The target is a DUF370 domain-containing protein from Jeotgalibacillus, and the sequence used may be a single domain of it. Its site combines helices bearing both acidic and hydrophobic side chains with neighbouring strands and loops. The binder is an antibody Fv.

Target sequence: MYVHIGEDAMVRMNDIVAIMDVQAADDSLIMEQFMKDNENGIVDLCQSACKSIVITDFKVYLSPLSSATLKKRAEKMSRPFGRK

Starting Fv: VH: EVQLVESGGGLVQPGGSLRLSCAASGFTFSEAYMNWVRQAPGKGLEWVGEIRTKTYSYTTHYAESVKGRFTISRDDSKNSLYLQMNSLKTEDTAVYYCARFRYFLGKLRGRKPKNDPWGQGTTVTVSS VL: DIVMTQTPLSLSVTPGQPASISCKSSQSLVSKINVNLLNWVLQKPGQSPQRLIYEASYRASGVPDRFSGSGSGTDFTLKISRVEAEDVGVYYCMQDYKLPTFGQGTKLEIK

Predicted complex (target, then binder):
Amino acid sequence: MYVHIGEDAMVRMNDIVAIMDVQAADDSLIMEQFMKDNENGIVDLCQSACKSIVITDFKVYLSPLSSATLKKRAEKMSRPFGRK
Amino acid sequence: EVQLVESGGGLVQPGGSLRLSCAASGFTFSEAYMNWVRQAPGKGLEWVGEIRTKTYSYTTHYAESVKGRFTISRDDSKNSLYLQMNSLKTEDTAVYYCARFRYFLGKLRGRKPKNDPWGQGTTVTVSS
Amino acid sequence: DIVMTQTPLSLSVTPGQPASISCKSSQSLVSKINVNLLNWVLQKPGQSPQRLIYEASYRASGVPDRFSGSGSGTDFTLKISRVEAEDVGVYYCMQDYKLPTFGQGTKLEIK
């Protein structure tokens, strides 16, 4: 199962480690340094401002979609009918 | 408030050793990469080296001018950064600053980072 | 090491007039996500250094609008639209694309 995270990018839901609001990354020294050290693995999907960061097993994506929007999409795609 | 305070500077002969300390407060020291920067009298700034966090096994990097002679270490339980300087040369005469460099990615909409915290510096004089 | 070259090394400016400082790097400072990893640092007399500009053009918190940065790749410029007495000090460009290196510094003085 895949979720659209902006542009034409689709990410396998089982590969998603975390979806973060950009403010959370801005306030975190750990995340700030992680972004710097891993720029080679960052995929920028933003044509303007970024709203969220999607961390996967392989890559980190900068998404123009909010973390709330992406979490809703991921939840909708991962739930079989009749389950929580 | 974020504070960095250097100490341990002094006069030392060429070939000697000196250990600088930097006491940190006002932030989670154990989560921050830390840096040493120096400034020779009447000269510009020179980056000396960095030390990373426990998550990265306290990895260090050094400028070529000090590699093999200087060692950066930290004690997270004491919120302290150290610079061990061995085989000192007259060229090592400088004010030494500790600093926490912030990385900001402007594409991420968020609050602008506050200024990088720097200490006031401690003076090392290497002279015969 | 990435060599950072500043021009001029000294500026004497009448209050209210503009100032411009050039910085050139020995290699491109553009990251894989199209960010120029070039910073401007000011050291005021008797003070510790402070970052003014990061990513070539973004002002740090508390930096007045009269400061602006521009440029890309290897060529960068810091401009002060109207110099004030508080702007005196030494301005450094600094790259953090690789292990950090600084330019030689530009001393700004008031006439």

Numbering is sequential along each chain. Every structure here, like every gain, loss or lack of effect, is computed rather than measured. Each step mutates the parent sequence, meaning the best design so far.

Step 1. Heavy-chain Y33, in CDR-H1, lies against target Q33 and D37, with a backbone hydrogen bond to Q33 and a hydrogen bond to D37. What does Y33P do?

Result: Predicted affinity is about the same, and the parent sequence stays. Proline still touches target Q33 but loses the hydrogen bonds. Heavy-chain Y56 now meets target Q33 and bonds to D37, which may compensate.

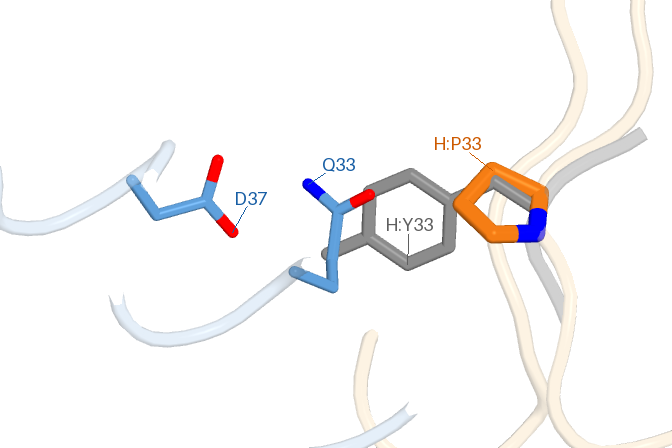
Heavy-chain Y33P beside target Q33 and D37, with the old side chain gray, the new one orange and target residues blue. Here and below, any dashes link polar atoms that lie close in one sampled model; a bond that most other predictions lack is treated as absent in the text.

Step 2. In CDR-H3, heavy-chain Y103 contacts target E32, M35 and K36, with a backbone hydrogen bond to E32 and a hydrogen bond to E39. How does Y103E fare?

Result: Predicted affinity is lower, so tyrosine stays. The model cannot place this variant reliably, leaving no contacts to interpret. Plausibly, a carboxylate is unwelcome near the target's glutamates.

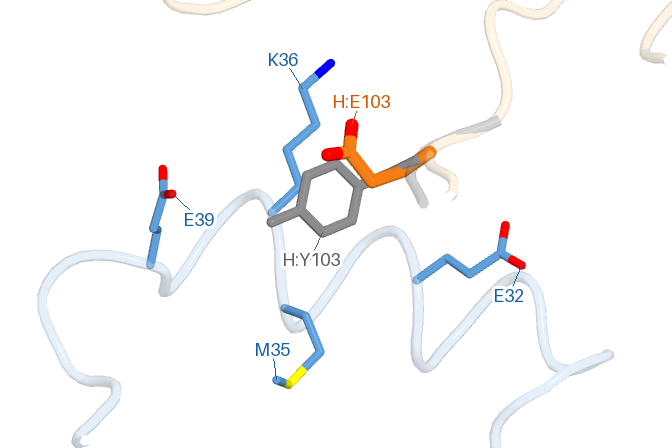
Heavy-chain Y103E with target E32, M35, K36 and E39.

Step 3. Heavy-chain K107, in CDR-H3, forms a salt bridge with target D44 and a backbone-to-backbone hydrogen bond with C50. What follows from K107Y?

Result: Predicted affinity is far higher, and K107Y enters the parent sequence. Tyrosine trades those contacts for packing against target M35, E39, I42 and L62, while heavy-chain L105 settles against target E32 and M35. Covering this largely hydrophobic patch with a ring is probably worth more than the lysine's polar bonds.

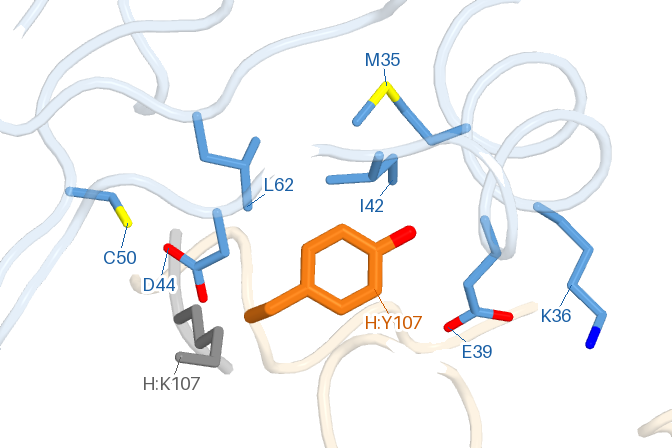
Heavy-chain K107Y with target M35, K36, E39, I42, D44, C50 and L62.

Step 4. Heavy-chain Y33 still packs and hydrogen-bonds with target Q33 and D37. What happens with Y33T?

Result: The mutation lowers predicted affinity and is dropped. Threonine hydrogen-bonds to target Q33 but does not reach D37. Unlike with proline, heavy-chain Y56 gains no bond to that aspartate, which may explain the different outcomes.

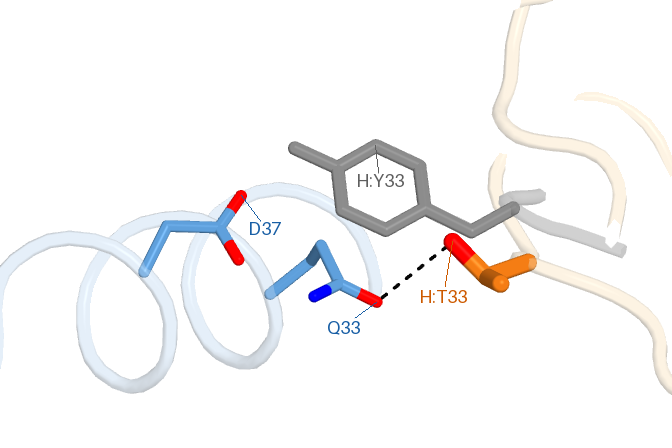
Heavy-chain Y33T with target Q33 and D37.

Step 5. Light-chain N34, in CDR-L1, has no consistent contact with the target. Does N34G change anything?

Result: Predicted affinity is essentially unchanged, and asparagine stays. Glycine makes no lasting contact either, suggesting that this side chain contributes little.

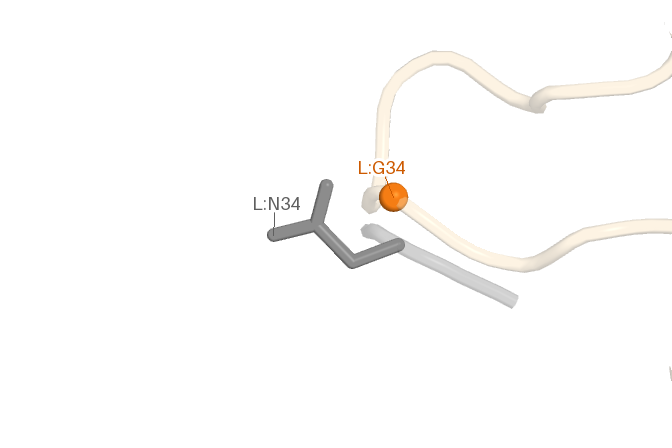
Light-chain N34G, with no target residue near enough to draw.

Step 6. Heavy-chain G110 sits in CDR-H3 without a stable target contact. What is the effect of G110H?

Result: There is little change in predicted affinity, and the parent sequence is retained. Histidine only grazes target A49, so the position seems to have room for a side chain without offering it much.

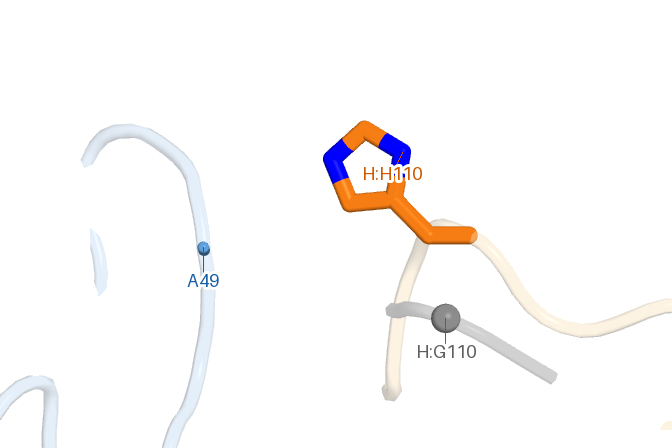
Heavy-chain G110H near target A49, with the old binder overlaid on the new pose.

Step 7. Heavy-chain Y56 brushes target F34, heavy-chain L108 rests on target V22 and I53, and heavy-chain R111 forms a salt bridge with target E32. How does Y56N/L108G/R111K compare?

Result: Predicted affinity is lower, and the set is discarded. The asparagine and glycine hold no contacts, and the lysine only skims target Q23 and D26. Losing leucine's hydrophobic packing is a plausible cause, but the mutations cannot be judged separately.

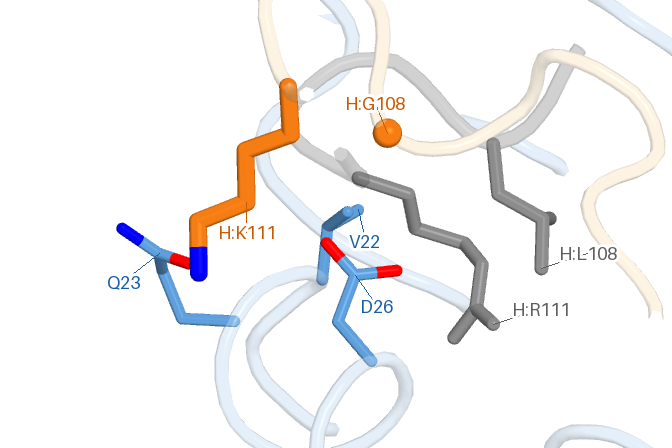
Heavy-chain R111K and L108G with target V22, Q23 and D26, the old binder overlaid on the new pose.

Step 8. Heavy-chain R102, in CDR-H3, lies against the target's helical residues L29 and E32, forming a salt bridge with the latter. What does R102Y do?

Result: Predicted affinity is far lower, so arginine remains. No dependable pose emerges to explain why. The lost charge and the rigid bulk of the ring are both candidates.

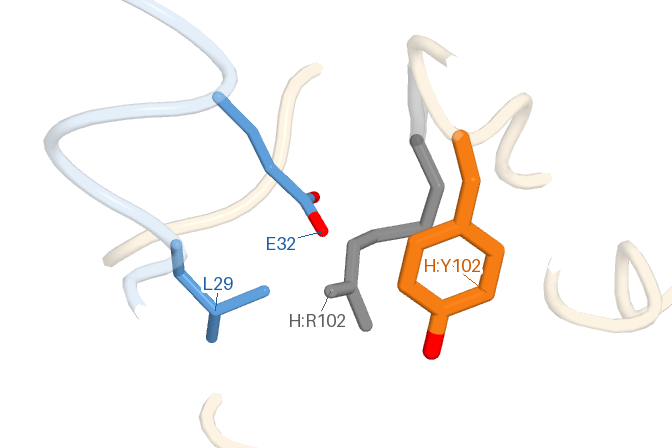
Heavy-chain R102Y with target L29 and E32.

Step 9. Heavy-chain G110 and light-chain V30 have no regular target partners, while light-chain L37, in CDR-L1, touches target E39. What comes of heavy-chain G110H with light-chain V30L/L37Y?

Result: The combination has higher predicted affinity and becomes the parent sequence. Light-chain Y37 packs against target K36 and E39 and hydrogen-bonds to E39. Light-chain L30 makes no steady contact, and heavy-chain H110 just reaches target S48. Nearby, heavy-chain R109 gains a salt bridge to target D44 and a bond to the C46 backbone. The tyrosine's ring and hydroxyl offer a likely explanation, since G110H alone is neutral, but no variant isolates L37Y.

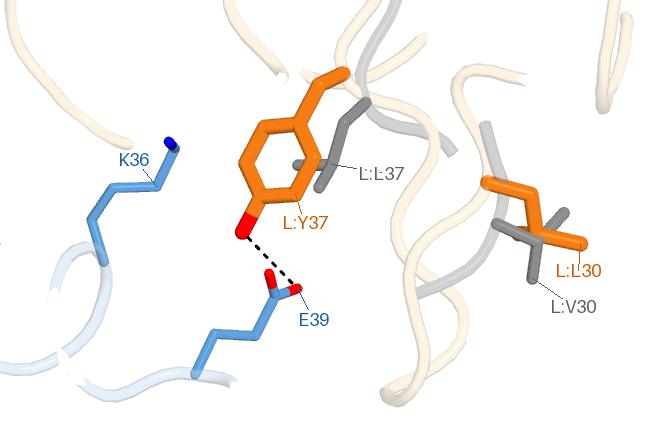
Light-chain V30L/L37Y with target K36 and E39.

Step 10. Heavy-chain Y33 now packs against target Q33, keeping its backbone hydrogen bond there and its hydrogen bond to D37. How does Y33W fare?

Result: Predicted affinity is higher, and Y33W is carried forward. Tryptophan keeps the contacts with target Q33 and lies against D37 instead of bonding to it. Heavy-chain Y56 also closes on that aspartate. The broader ring probably covers this helical surface well enough to outweigh the lost hydroxyl.

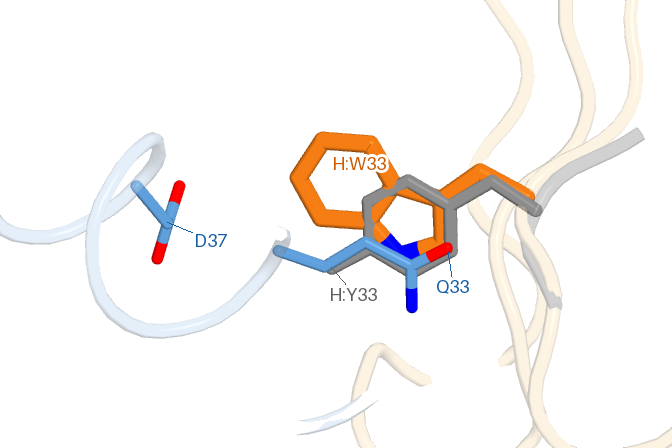
Heavy-chain Y33W with target Q33 and D37.

Step 11. Heavy-chain R102 touches target L29 and pairs with E32. Heavy-chain Y103 contacts target E32 and K36, and heavy-chain L105 contacts target E32 and M35. What happens with R102W/Y103L/L105T?

Result: Far lower predicted affinity rules the set out. Tryptophan meets target E32 without a salt bridge, leucine shifts to target Q33, and threonine to target K36. Heavy-chain L108 also leaves target I53. The loop appears to sit differently, though no single mutation can be blamed.

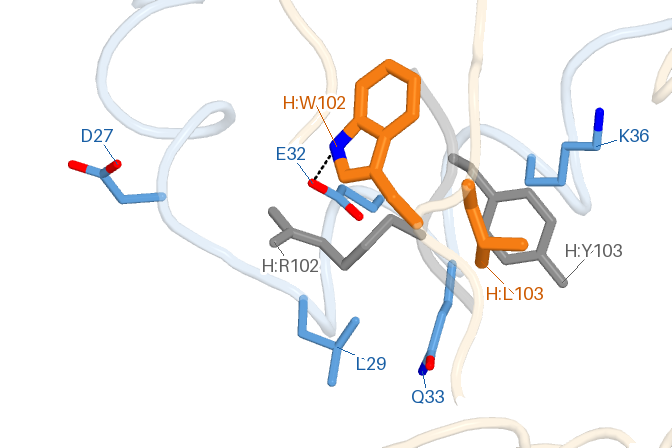
Heavy-chain R102W/Y103L with target D27, L29, E32, Q33 and K36.

Step 12. Heavy-chain W33 covers target Q33 and D37, and light-chain Y37 covers target K36 and E39. Heavy-chain R111 now bonds to the backbone of target A25 and forms a salt bridge with D26. What does heavy-chain W33Y/R111K with light-chain Y37L do?

Result: Predicted affinity is lower, and the parent sequence stands. Tyrosine regains the hydrogen bond to target D37, but leucine reaches only target E39, and lysine merely brushes target D26 and D27. Step 10 suggests that W33Y accounts for part of the loss, while the other shares are unknown.

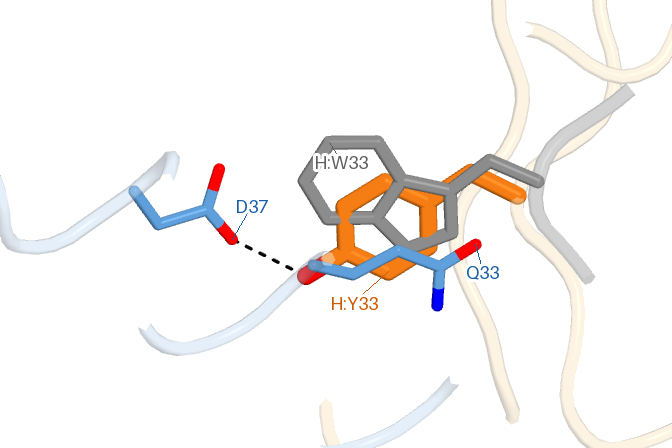
Heavy-chain W33Y with target Q33 and D37.

Step 13. Heavy-chain R102 retains its contact with target L29 and its salt bridge to E32. What follows from R102N?

Result: Predicted affinity holds about level, and the mutation is not adopted. Asparagine scarcely reaches either residue, while heavy-chain H110 picks up target V22 and Q23. The salt bridge thus appears dispensable, and aromatic bulk becomes the likelier problem in step 8, and perhaps in step 11.

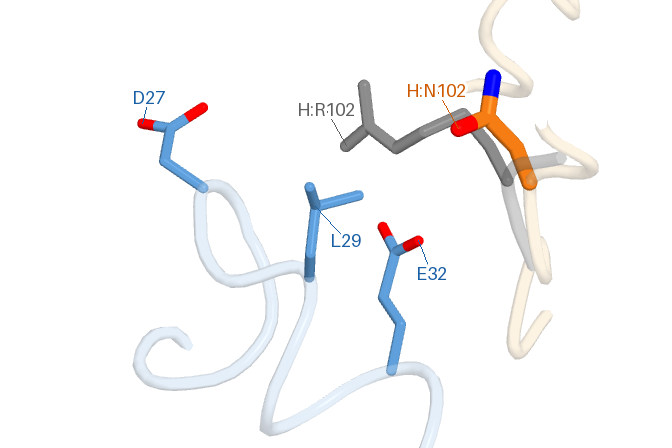
Heavy-chain R102N with target D27, L29 and E32.

Step 14. Heavy-chain R52, in CDR-H2, forms a salt bridge with target D37. What is the effect of R52T?

Result: With threonine, predicted affinity is far lower, so arginine is kept. The short side chain has no stable target contact. Heavy-chain E31 and W33 lose their backbone hydrogen bonds to target Q33, and the tryptophan comes off target D37. Heavy-chain Y56 bonds to that aspartate without rescuing the design. The arginine probably both balances the charge and holds CDR-H1 against the helix.

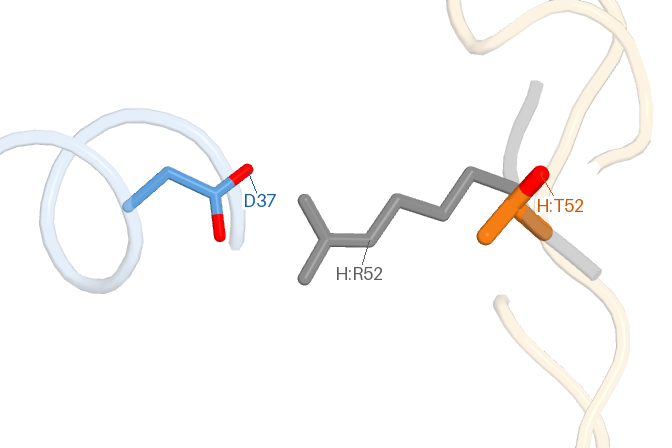
Heavy-chain R52T with target D37.

Step 15. Heavy-chain R111, in CDR-H3, rests on target A25, bonds to its backbone and pairs with D26. How does R111Y compare?

Result: Predicted affinity comes out lower, and the mutation is set aside. Tyrosine lies against target D26 and D27 but cannot offset their charge. Heavy-chain R109 also abandons target D44 and C46 for A25 and E32. This acidic stretch seems to suit arginine, whose reach and hydrogen bonding lysine does not reproduce in steps 7 and 12.

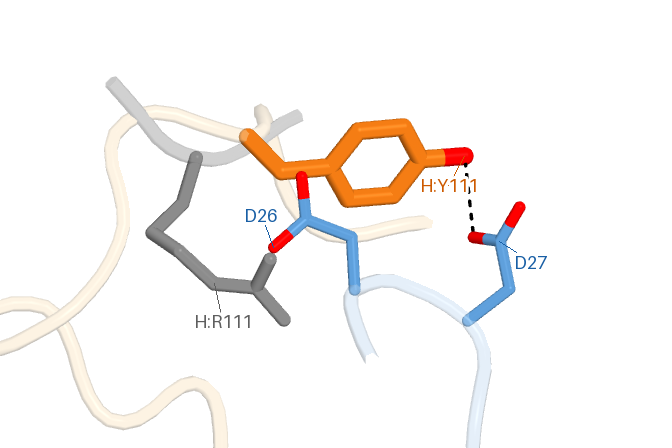
Heavy-chain R111Y with target D26 and D27, the old binder overlaid on the new pose.

Step 16. Heavy-chain W33 packs against target Q33 and D37, with a backbone hydrogen bond to Q33. What does W33P do?

Result: Predicted affinity is lower, and tryptophan stays. Proline touches only target Q33, and heavy-chain Y56 again moves in to bond with target D37. That arrangement matches tyrosine in step 1 but apparently falls short of tryptophan's wider coverage.

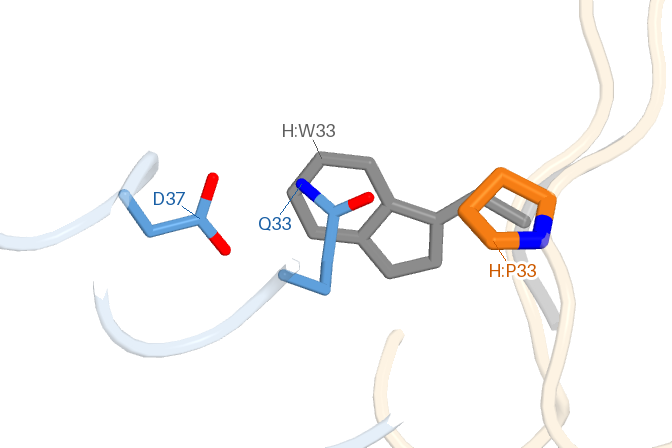
Heavy-chain W33P with target Q33 and D37.

The best design is the one from step 10, with far higher predicted affinity than the start. It carries heavy-chain Y33W/K107Y/G110H and light-chain V30L/L37Y.

Final Fv: VH: EVQLVESGGGLVQPGGSLRLSCAASGFTFSEAWMNWVRQAPGKGLEWVGEIRTKTYSYTTHYAESVKGRFTISRDDSKNSLYLQMNSLKTEDTAVYYCARFRYFLGYLRHRKPKNDPWGQGTTVTVSS VL: DIVMTQTPLSLSVTPGQPASISCKSSQSLLSKINVNYLNWVLQKPGQSPQRLIYEASYRASGVPDRFSGSGSGTDFTLKISRVEAEDVGVYYCMQDYKLPTFGQGTKLEIK

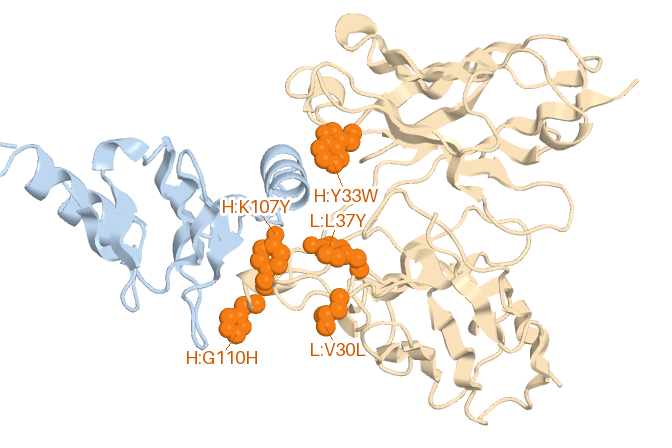
The final complex, with the target pale blue, the binder pale orange and side chains that differ from the start as orange spheres.

Against this target, the predictions favor a binder that grips the helical surface at Q33 and D37 and also covers the hydrophobic patch at M35, I42 and L62. The first calls for arginine at heavy-chain 52 and a broad aromatic at heavy-chain 33, where tryptophan is the best residue tried. The second calls for tyrosine at heavy-chain 107, even at the cost of a salt bridge. The predictions also favor tyrosine at heavy-chain 103 over target E32 and K36, and arginine at heavy-chain 111 beside target D26. Leucine at heavy-chain 108, on target V22 and I53, and tyrosine at light-chain 37, on target K36 and E39, look useful too, though that evidence comes only from combined mutations.

The changes to avoid, by these predictions, are threonine at heavy-chain 33 or 52, an aromatic ring at heavy-chain 102, an acid at heavy-chain 103 and tyrosine at heavy-chain 111. Glycine at light-chain 34, histidine at heavy-chain 110 and asparagine at heavy-chain 102 are tolerated. Salt bridges are best judged individually: the one from heavy-chain R102 can go at little predicted cost, whereas the one from heavy-chain R52 appears to support the contacts around it.